The target is the bacterial secretion system apparatus protein SsaM.

Target sequence: MDWDLITERNIQLFIQLAGLAERPLATNMFWRQGQYETYLNYHNGRIHLCQILKQTFLDEELLFKALANWKPAAFQGIPQRLFLLRDGLAMSCSPPLSSSAELWLRLHHRQIKFLESQCVHG

Starting antibody Fv, numbered sequentially along each chain (VH and VL): VH: QVQLVQSGAEVKKPGASVKVSCKASGYTFTEHLIHWVRQAPGQGLEWIGYILPEVGLTYYNQKFKNRVTMTRDTSTSTAYMELSRLRSEDTAVYYCARLFIMEDTADDTFDIWGQGTTLTVSS VL: DIQMTQSPSSLSASVGDRVTITCKASQSVSLSKVDDLNWYQQKPGKAPKLLIYAASKLQSGVPSRFSGSGSGTDFTLTISPVQAEDFATYYCQQLRKFPWTFGAGTKLELK

Folding the sequences together gives this model.
């Protein structure tokens, strides 16, 4: 493993509190829950959180709408990347190095709520 | 003077619902999880679930998932737990508790508890 | 579910005694060499109060006569010397897997 005990405990606590299925810890982890895919990756001392909301019908107009509605303050000042995949709208971020499971959990749910607001309406 | 203050005692009949409140003060309400735990008379403690106040995310012990709803109002720093379709075995003291996660170790604790809300379910 | 078995269910002690209370988990509560096990004290009519976390760490403001030990599945709370204010019920709690579970409690009664 290339992470310390504090990072390992924070990752496990995040998985537990986010209601994600328990599995062996790895530097790249993935969960599928309904229309959502959740990624938690650890590289070079940083956590990367990515949430994908799967959509049956996608085009660039969905991405442009999401970009127009995006507000950085809604994510505790943590920059988010929005991008379009073949079958979904995705949002990702890298929380600060000293951050903990509580911040990751808040960001994770902010990502879900934002994606829902862009895709369910309509 | 971090504290959680709960609503008063409730008496309900079987089949009814109850909603218990838990008002936080002395800390930033949205930064910590609120868990709910109950204790039947003369019995031990039973974990019900939690809410993440910032976004309203909940997780319920499967024993309760079809009957419990947890909500919050961030403008009043208050968490709520509603239990429906009450039975006599739901008679208990219901506690809210803050989950505190140690920044430097990620150790987690119920460090602050509400005073408890007594629920009596009887015919 | 992880079952937490406490023993004894009750005990009597005099002020000045050393008492031990045990807690056994049906599965390991350890991750990364840290034990997700907490101890609480509860007096009649009051909410539980945190004493020990991570099996052996003393909560701020708790007297050093309380100590915790053990790892994996077997844990012990020790009170030495017992004071008059220590009569209460004591609970262990695991925080390793949902549902989080408590032991059934150990009642300490002063003689």
């Amino acid at each position: 493993m290339d992470w310390d005990l504090i990072t390992e405990r924070n990752i496990q606590l995040f998985i537990q509190l986010a209601g994600l299925a328990e599995r062996p810890l790895a530097t790249n982890m993935f969960w599928r829950q309904g229309q959502y895919e959740t990624y938690l990756n650890y590289h070079n001392g940083r956590i990367h959180l990515c949430q994908i909301l799967k959509q049956t019908f996608l085009d660039e107009e969905l991405l442009f709408k999401a970009l127009a509605n995006w507000k950085p303050a809604a994510f505790q000042g943590i920059p988010q990347r929005l991008f379009l995949l073949r079958d979904g709208l995705a949002m990702s971020c890298s929380p600060p190095l000293s951050s903990s499971a509580e911040l990751w959990l808040r960001l994770h749910h902010r990502q879900i709520k934002f994606l829902e607001s862009q895709c369910v309406h309509g | 003077q971090v504290q959680l203050v709960q609503s008063g005692a409730e008496v309900k009949k079987p089949g009814a619902s109850v909603k218990v409140s838990c008002k936080a003060s002395g800390y930033t309400f949205t930064e910590h999880l609120i868990h709910w735990v109950r204790q039947a008379p003369g019995q031990g403690l039973e974990w019900i679930g939690y809410i993440l106040p910032e976004v309203g995310l909940t997780y319920y012990n499967q024993k309760f998932k079809n009957r419990v709803t947890m909500t919050r109002d961030t403008s009043t720093s208050t968490a709520y737990m509603e239990l429906s379709r009450l039975r006599s075995e739901d008679t208990a003291v219901y506690y809210c508790a803050r989950l505190f996660i140690m920044e430097d170790t990620a150790d987690d604790t119920f460090d602050i508890w509400g005073q408890g809300t007594t629920l009596t379910v009887s015919s | 579910d992880i079952q937490m078995t406490q023993s004894p269910s009750s005990l009597s002690a005099s002020v000045g005694d050393r008492v031990t209370i045990t807690c056994k988990a049906s599965q390991s509560v350890s991750l990364s060499k840290v034990d997700d096990l907490n101890w609480y004290q509860q007096k009649p009519g009051k909410a539980p109060k945190l004493l020990i976390y991570a099996a052996s760490k003393l909560q701020s403001g708790v007297p050093s006569r309380f100590s915790g030990s053990g790892s994996g599945t077997d844990f012990t709370l020790t009170i030495s010397p017992v004071q008059a204010e220590d009569f209460a019920t004591y609970y262990c709690q695991q925080l390793r897997k949902f549902p989080w579970t408590f032991g059934a409690g150990t009642k300490l009664e002063l003689k």

All structures and outcomes below are computed predictions, and none has been measured in an experiment.

## Design 1: VL R96Q

In the binder's CDR-L3, VL R96 forms a salt bridge with target E22 and a backbone hydrogen bond to target Q16. What happens when it becomes glutamine?

Result: The design ranks far lower than the start, which remains the current lead. The antibody can no longer be placed reliably on the target. Glutamine is polar but neutral, so losing the charge pairing with E22 is a likely cause.

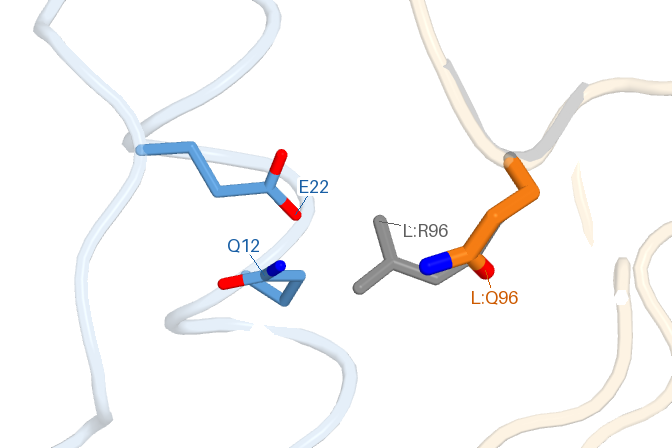
VL R96Q overlaid on the earlier pose near E22 and Q12, with the old side chain gray, the new one orange and target residues blue. These views use one predicted model apiece and draw its polar contacts as dashes; the discussion ignores those that don't recur across predictions.

## Design 2: VH T105K

VH T105, in CDR-H3, makes a backbone hydrogen bond to target R9. How does a long, positively charged lysine fare here?

Result: The modelled interface improves, and this becomes the current lead. The lysine has no consistent partner in this model, but the pose shifts. VH E31 now rests against target R106 and VH L33 engages target E102, while some contacts elsewhere are lost. The benefit may come from that rearrangement.

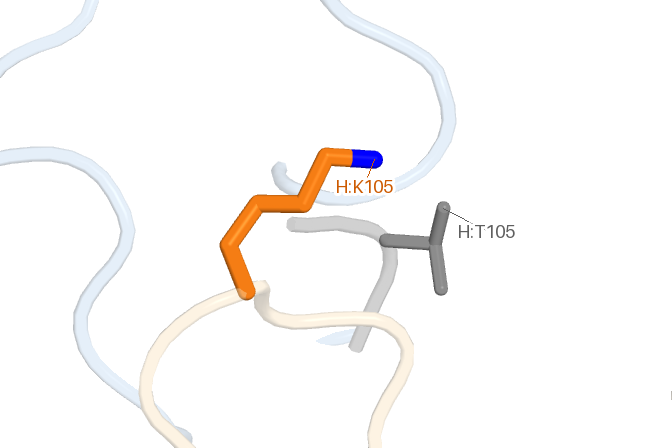
VH T105K, with the old binder overlaid on the new pose and no target residue near enough to draw.

## Design 3: VH E54L

In CDR-H2, VH E54 lies against target R106 and R110, forms salt bridges with them and hydrogen-bonds to target Q76. What does leucine do in its place?

Result: Predicted binding is far worse, with no dependable pose. Leucine offers neither a negative charge nor a side-chain hydrogen bond, so it probably leaves this basic patch without a suitable partner.

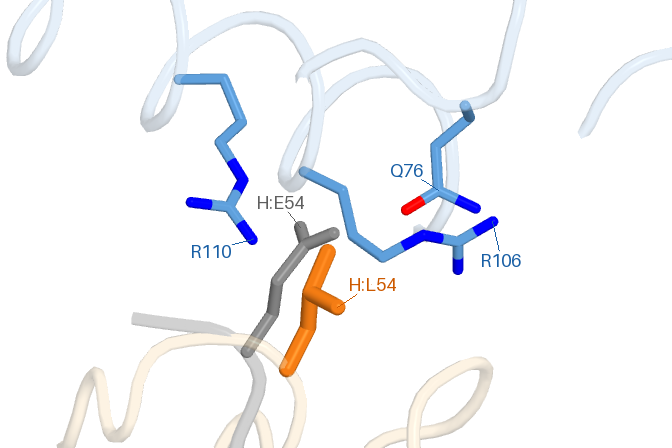
VH E54L beside target Q76, R106 and R110.

## Design 4: VL F98E

The ring of VL F98, in CDR-L3, sits against target Q16 and L17. What if glutamate replaces it?

Result: The modelled interaction gets much weaker, and no clear binding arrangement emerges. A plausible reason is that a charged group pays a high price for leaving water to sit beside the nonpolar L17.

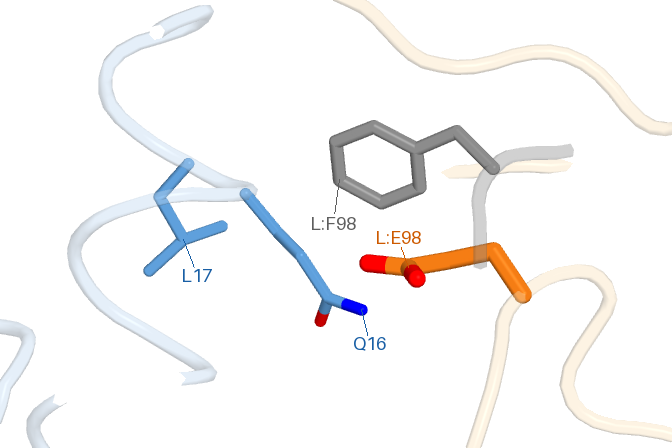
VL F98E beside target Q16 and L17.

## Design 5: VH L52P

VH L52, in CDR-H2, leans on L105 and R106 of a target helix. How does the interface respond to proline?

Result: This design ranks far below the current lead, and its position on the target is uncertain. Proline has less reach than leucine and restricts the backbone, so it may both remove packing and distort the loop that carries VH E54.

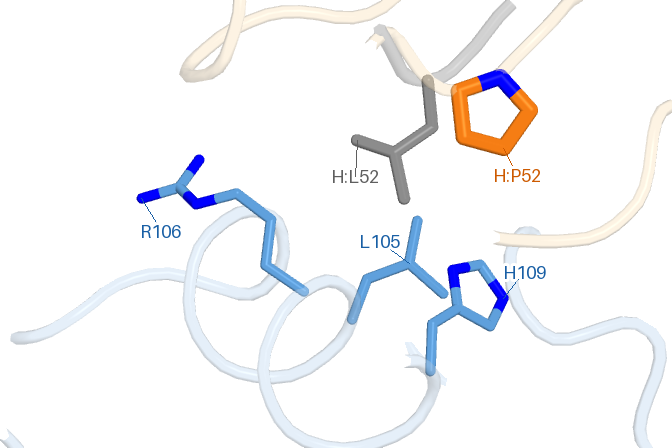
VH L52P with target L105, R106 and H109.

## Design 6: VL F98L

VL F98 meets target Q16 and L17 with an aromatic side chain. How does aliphatic leucine compare?

Result: The ranking is about the same, so the current lead keeps phenylalanine. Leucine lies against Q16 and makes a backbone hydrogen bond to it, although neighboring VL K97 loses a salt bridge with target E22. Nonpolar character seems to matter more here than the ring itself.

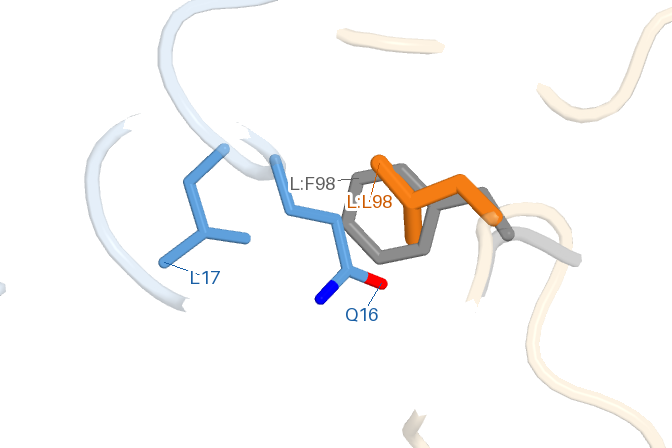
VL F98L with target Q16 and L17.

## Design 7: VH D108P

VH D108 sits in CDR-H3 without any lasting contact with the target. What follows from changing it to proline?

Result: The design is predicted to bind far better and becomes the current lead, carrying VH T105K with it. Proline only grazes target R9, but the pose shifts. VH E31 gains a backbone hydrogen bond to target R106, VH L33 trades target E102 for L105, and VH L52 reaches target H109. The effect is probably indirect, perhaps through a stiffer loop or the removal of an unhelpful charge.

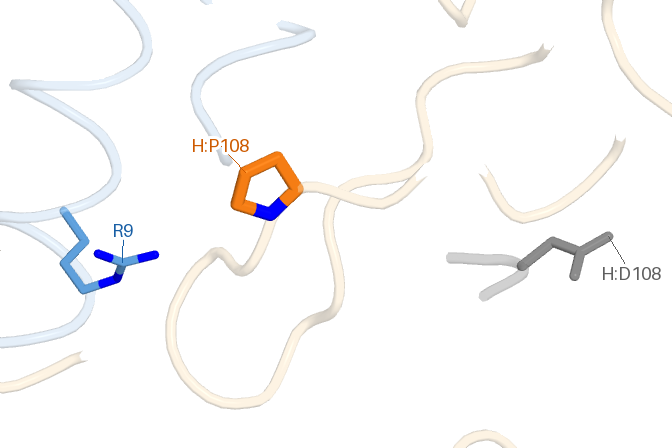
VH D108P near target R9, with the old binder overlaid on the new pose.

## Design 8: VL S32D

In CDR-L1, VL S32 hydrogen-bonds to target E8 and touches target R9. What does aspartate bring to this spot?

Result: The modelled interface deteriorates. The new negative charge sits close to E8, the hydrogen bond disappears, and VH K105, VH A106 and VL L31 lose backbone hydrogen bonds to R9. Repulsion from E8 likely unsettles the surrounding network.

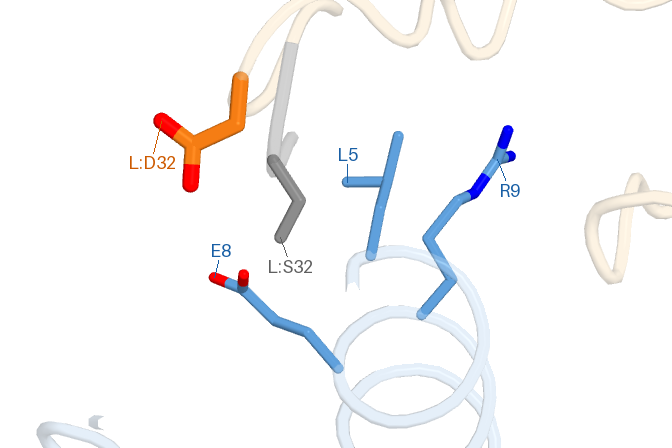
VL S32D among target L5, E8 and R9.

## Design 9: VH L52R

In the current lead, VH L52 contacts target L105 and H109. What happens with arginine here?

Result: It ranks lower. Arginine forms a salt bridge with target E102 and a hydrogen bond to H109, but it also presses against the positively charged target R106. Packing on L105 is lost, as is the hydrogen bond from VH H32 to E102. Repulsion and displaced contacts appear to outweigh the new bonds.

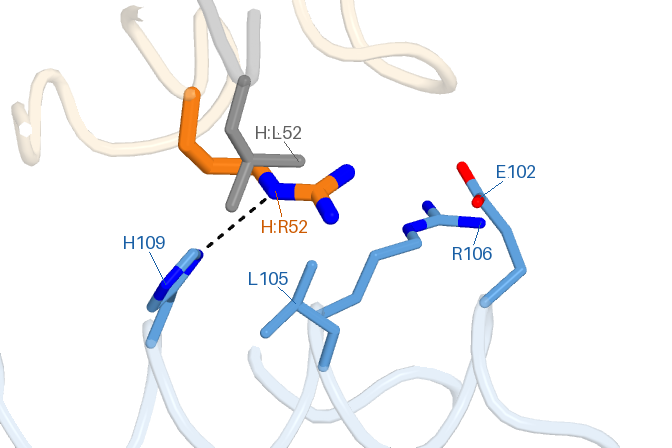
VH L52R with target E102, L105, R106 and H109.

## Design 10: VL F98Y

VL F98 now rests on target Q16. What is the effect of tyrosine, which adds a hydroxyl to the ring?

Result: The modelled interaction gets far weaker. Tyrosine still touches Q16 and also reaches target L17, while VL L31 loses its backbone hydrogen bond to target R9. These contacts do not explain so large a drop. A poorly accommodated polar group is one possibility, consistent with the glutamate and leucine results.

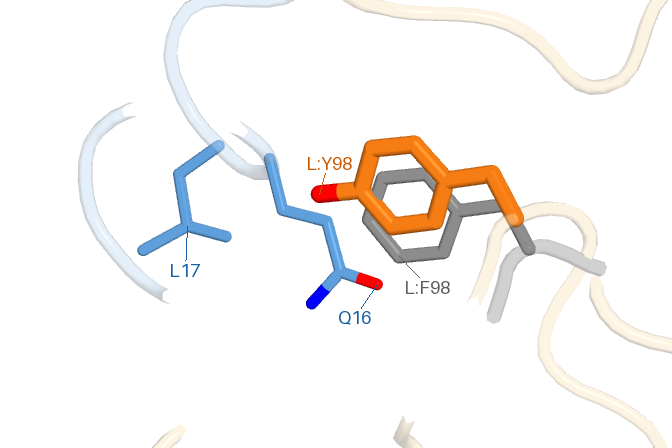
VL F98Y next to target Q16 and L17.

## Design 11: VH Y50L

VH Y50, in CDR-H2, lies against target L17 and hydrogen-bonds to its backbone. How does leucine perform instead?

Result: This variant is predicted to bind much worse. Leucine scarcely reaches L17 and has no hydroxyl to offer its backbone. Tyrosine's length, ring and hydrogen bond probably work together, though this edit cannot separate them.

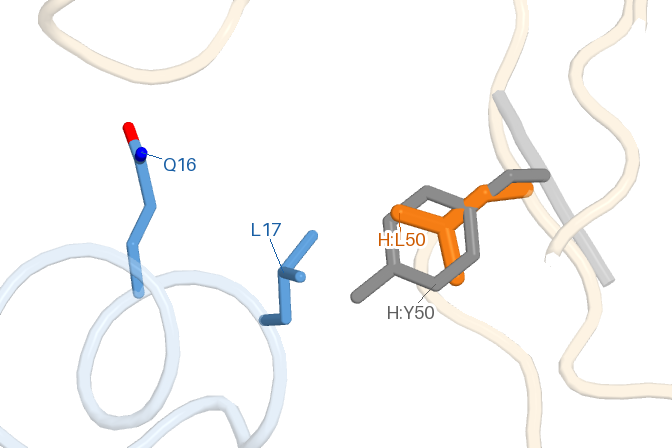
VH Y50L beside target Q16 and L17.

## Design 12: VL D36W

VL D36, in CDR-L1, forms a salt bridge with target R9. What if this small acid becomes a bulky tryptophan?

Result: The ranking is essentially unchanged, and the current lead retains aspartate. Tryptophan settles against target R9 and L13, and VH P108 also meets L13. Meanwhile, R9 loses its salt bridges with this position and VH D107, along with backbone hydrogen bonds from CDR-H3. Added packing seems to roughly offset the polar losses.

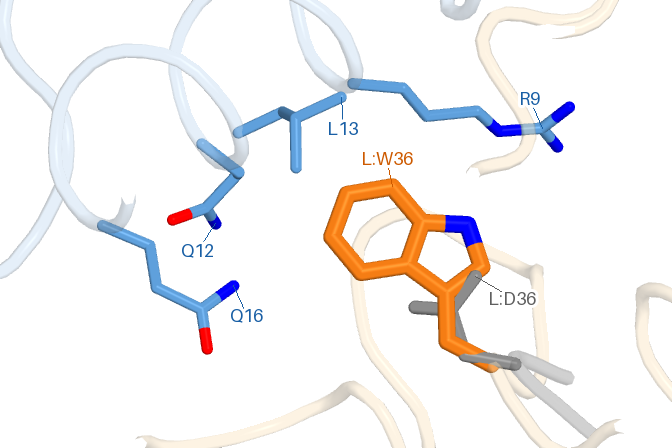
VL D36W with target R9, Q12, L13 and Q16.

## Design 13: VL R96E

VL R96 still pairs with target E22. What comes of reversing its charge with glutamate?

Result: The design ranks below the current lead. Glutamate makes a backbone hydrogen bond to target Q16, but the salt bridge is gone and CDR-L1 loses contacts with target R9 and Q12. Together with the glutamine variant, this suggests that a positive charge suits the position.

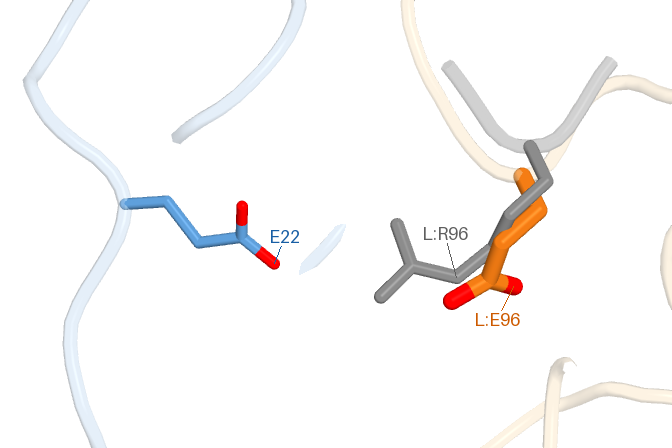
VL R96E near target E22.

## Design 14: VH L33F

In CDR-H1, VH L33 touches both L17 and L105 of the target. How does the larger phenylalanine fare in this nonpolar spot?

Result: The modelled interface deteriorates. The ring keeps the same partners, while VH L52 loses contact with L105 and VH L99 gains contact with L17. That exchange gives no clear explanation, although the extra bulk may crowd its neighbors.

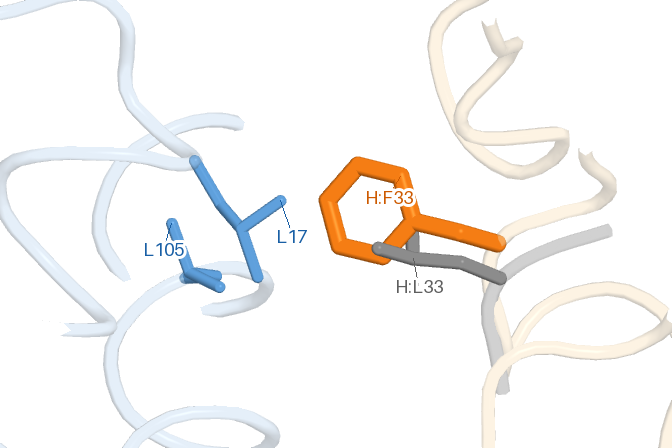
VH L33F with target L17 and L105.

## Design 15: VH L52F

VH L52 sits against target L105 and H109. What changes if it stays hydrophobic but becomes phenylalanine?

Result: Predicted binding is worse. The ring contacts target L105 and R106, but VH L33 comes away from L105 and VH E31 loses its backbone hydrogen bond to R106. Arginine brings those losses too, which suggests that larger side chains here displace CDR-H1.

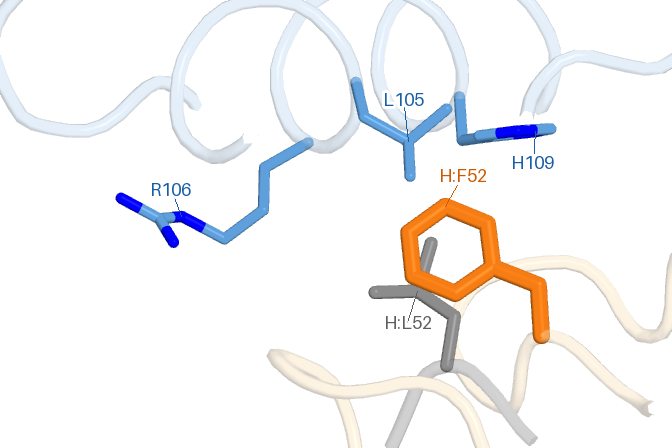
VH L52F beside target L105, R106 and H109.

## Design 16: VH E54R

VH E54 hydrogen-bonds to target Q76 and pairs with target R106 and R110. How does arginine compare?

Result: The modelled interaction gets weaker. Arginine preserves a hydrogen bond to Q76, but gives up the salt bridges and puts a positive charge beside R106. As with leucine, the missing negative charge is the likely problem.

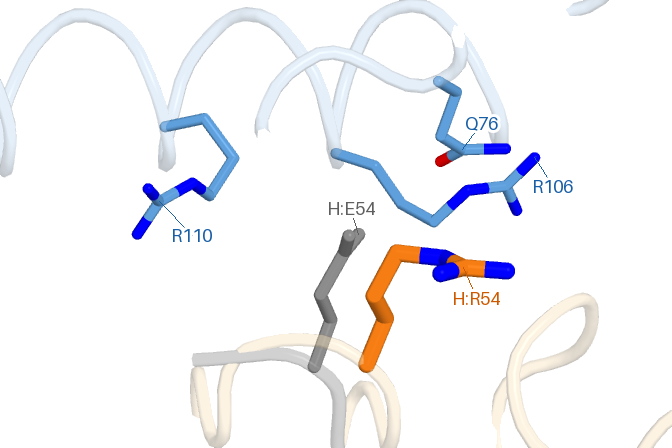
VH E54R with target Q76, R106 and R110.

## Design 17: VH V55T

VH V55, in CDR-H2, contacts target H109, R110 and K113. What does threonine, similar in shape but carrying a hydroxyl, do here?

Result: The design ranks higher and becomes the current lead. Threonine stays against H109 and R110 and adds a hydrogen bond to H109. Elsewhere, VH L33 regains its backbone hydrogen bond to target E102, and VH L52 leaves H109. The hydroxyl probably suits this polar surface while preserving much of valine's fit.

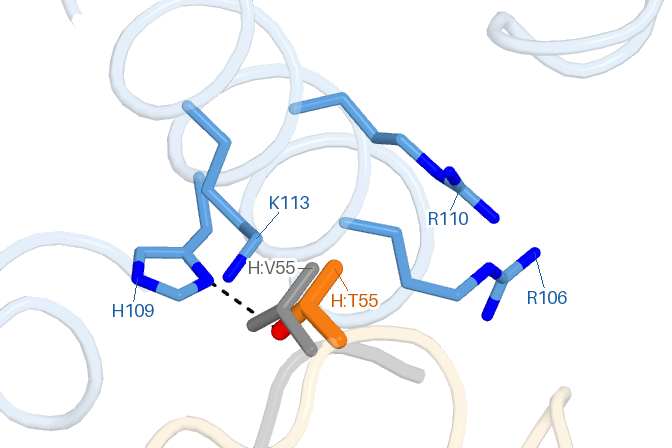
VH V55T among target R106, H109, R110 and K113.

## What SsaM wants from a binder

The best design of the series combines VH T105K, VH D108P and VH V55T. It ranks far higher than the start, and its interface is predicted with confidence.

Final sequence: VH: QVQLVQSGAEVKKPGASVKVSCKASGYTFTEHLIHWVRQAPGQGLEWIGYILPETGLTYYNQKFKNRVTMTRDTSTSTAYMELSRLRSEDTAVYYCARLFIMEDKADPTFDIWGQGTTLTVSS VL: DIQMTQSPSSLSASVGDRVTITCKASQSVSLSKVDDLNWYQQKPGKAPKLLIYAASKLQSGVPSRFSGSGSGTDFTLTISPVQAEDFATYYCQQLRKFPWTFGAGTKLELK

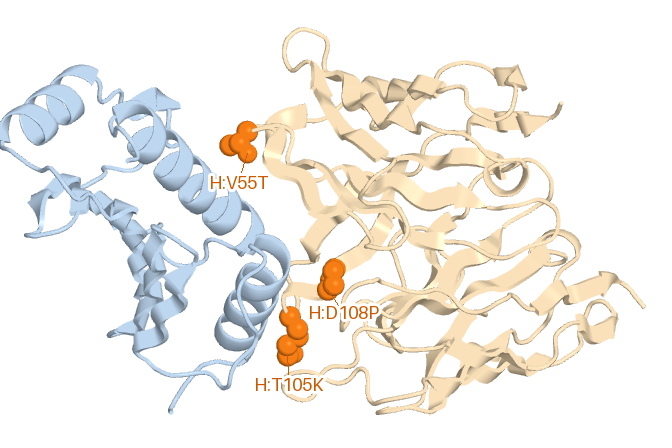
The whole final complex, with the target pale blue, the binder pale orange and side chains that differ from the start as orange spheres.

The predictions favor complementary charges: an acid at VH 54 for target R106 and R110, and arginine at VL 96 for target E22. They also favor neutral hydrogen-bonding groups, with VH Y50 at the backbone of target L17, VH T55 at target H109 and VL S32 at target E8.

Around target Q16, L17 and L105, nonpolar side chains of the appropriate size rank best: leucine at VH 33 and VH 52, and phenylalanine or leucine at VL 98. Target R9 is held by CDR-H3 and CDR-L1, including salt bridges from VH D107 and VL D36, although tryptophan at VL 36 does about as well. Lysine at VH 105 and especially proline at VH 108 are favored, apparently for their influence on the pose.

The modelled results argue against like charges beside target E8, E22 or R106, extra bulk at VH 33 or VH 52, proline at VH 52, a shorter nonpolar residue at VH 50, and polar groups at VL 98.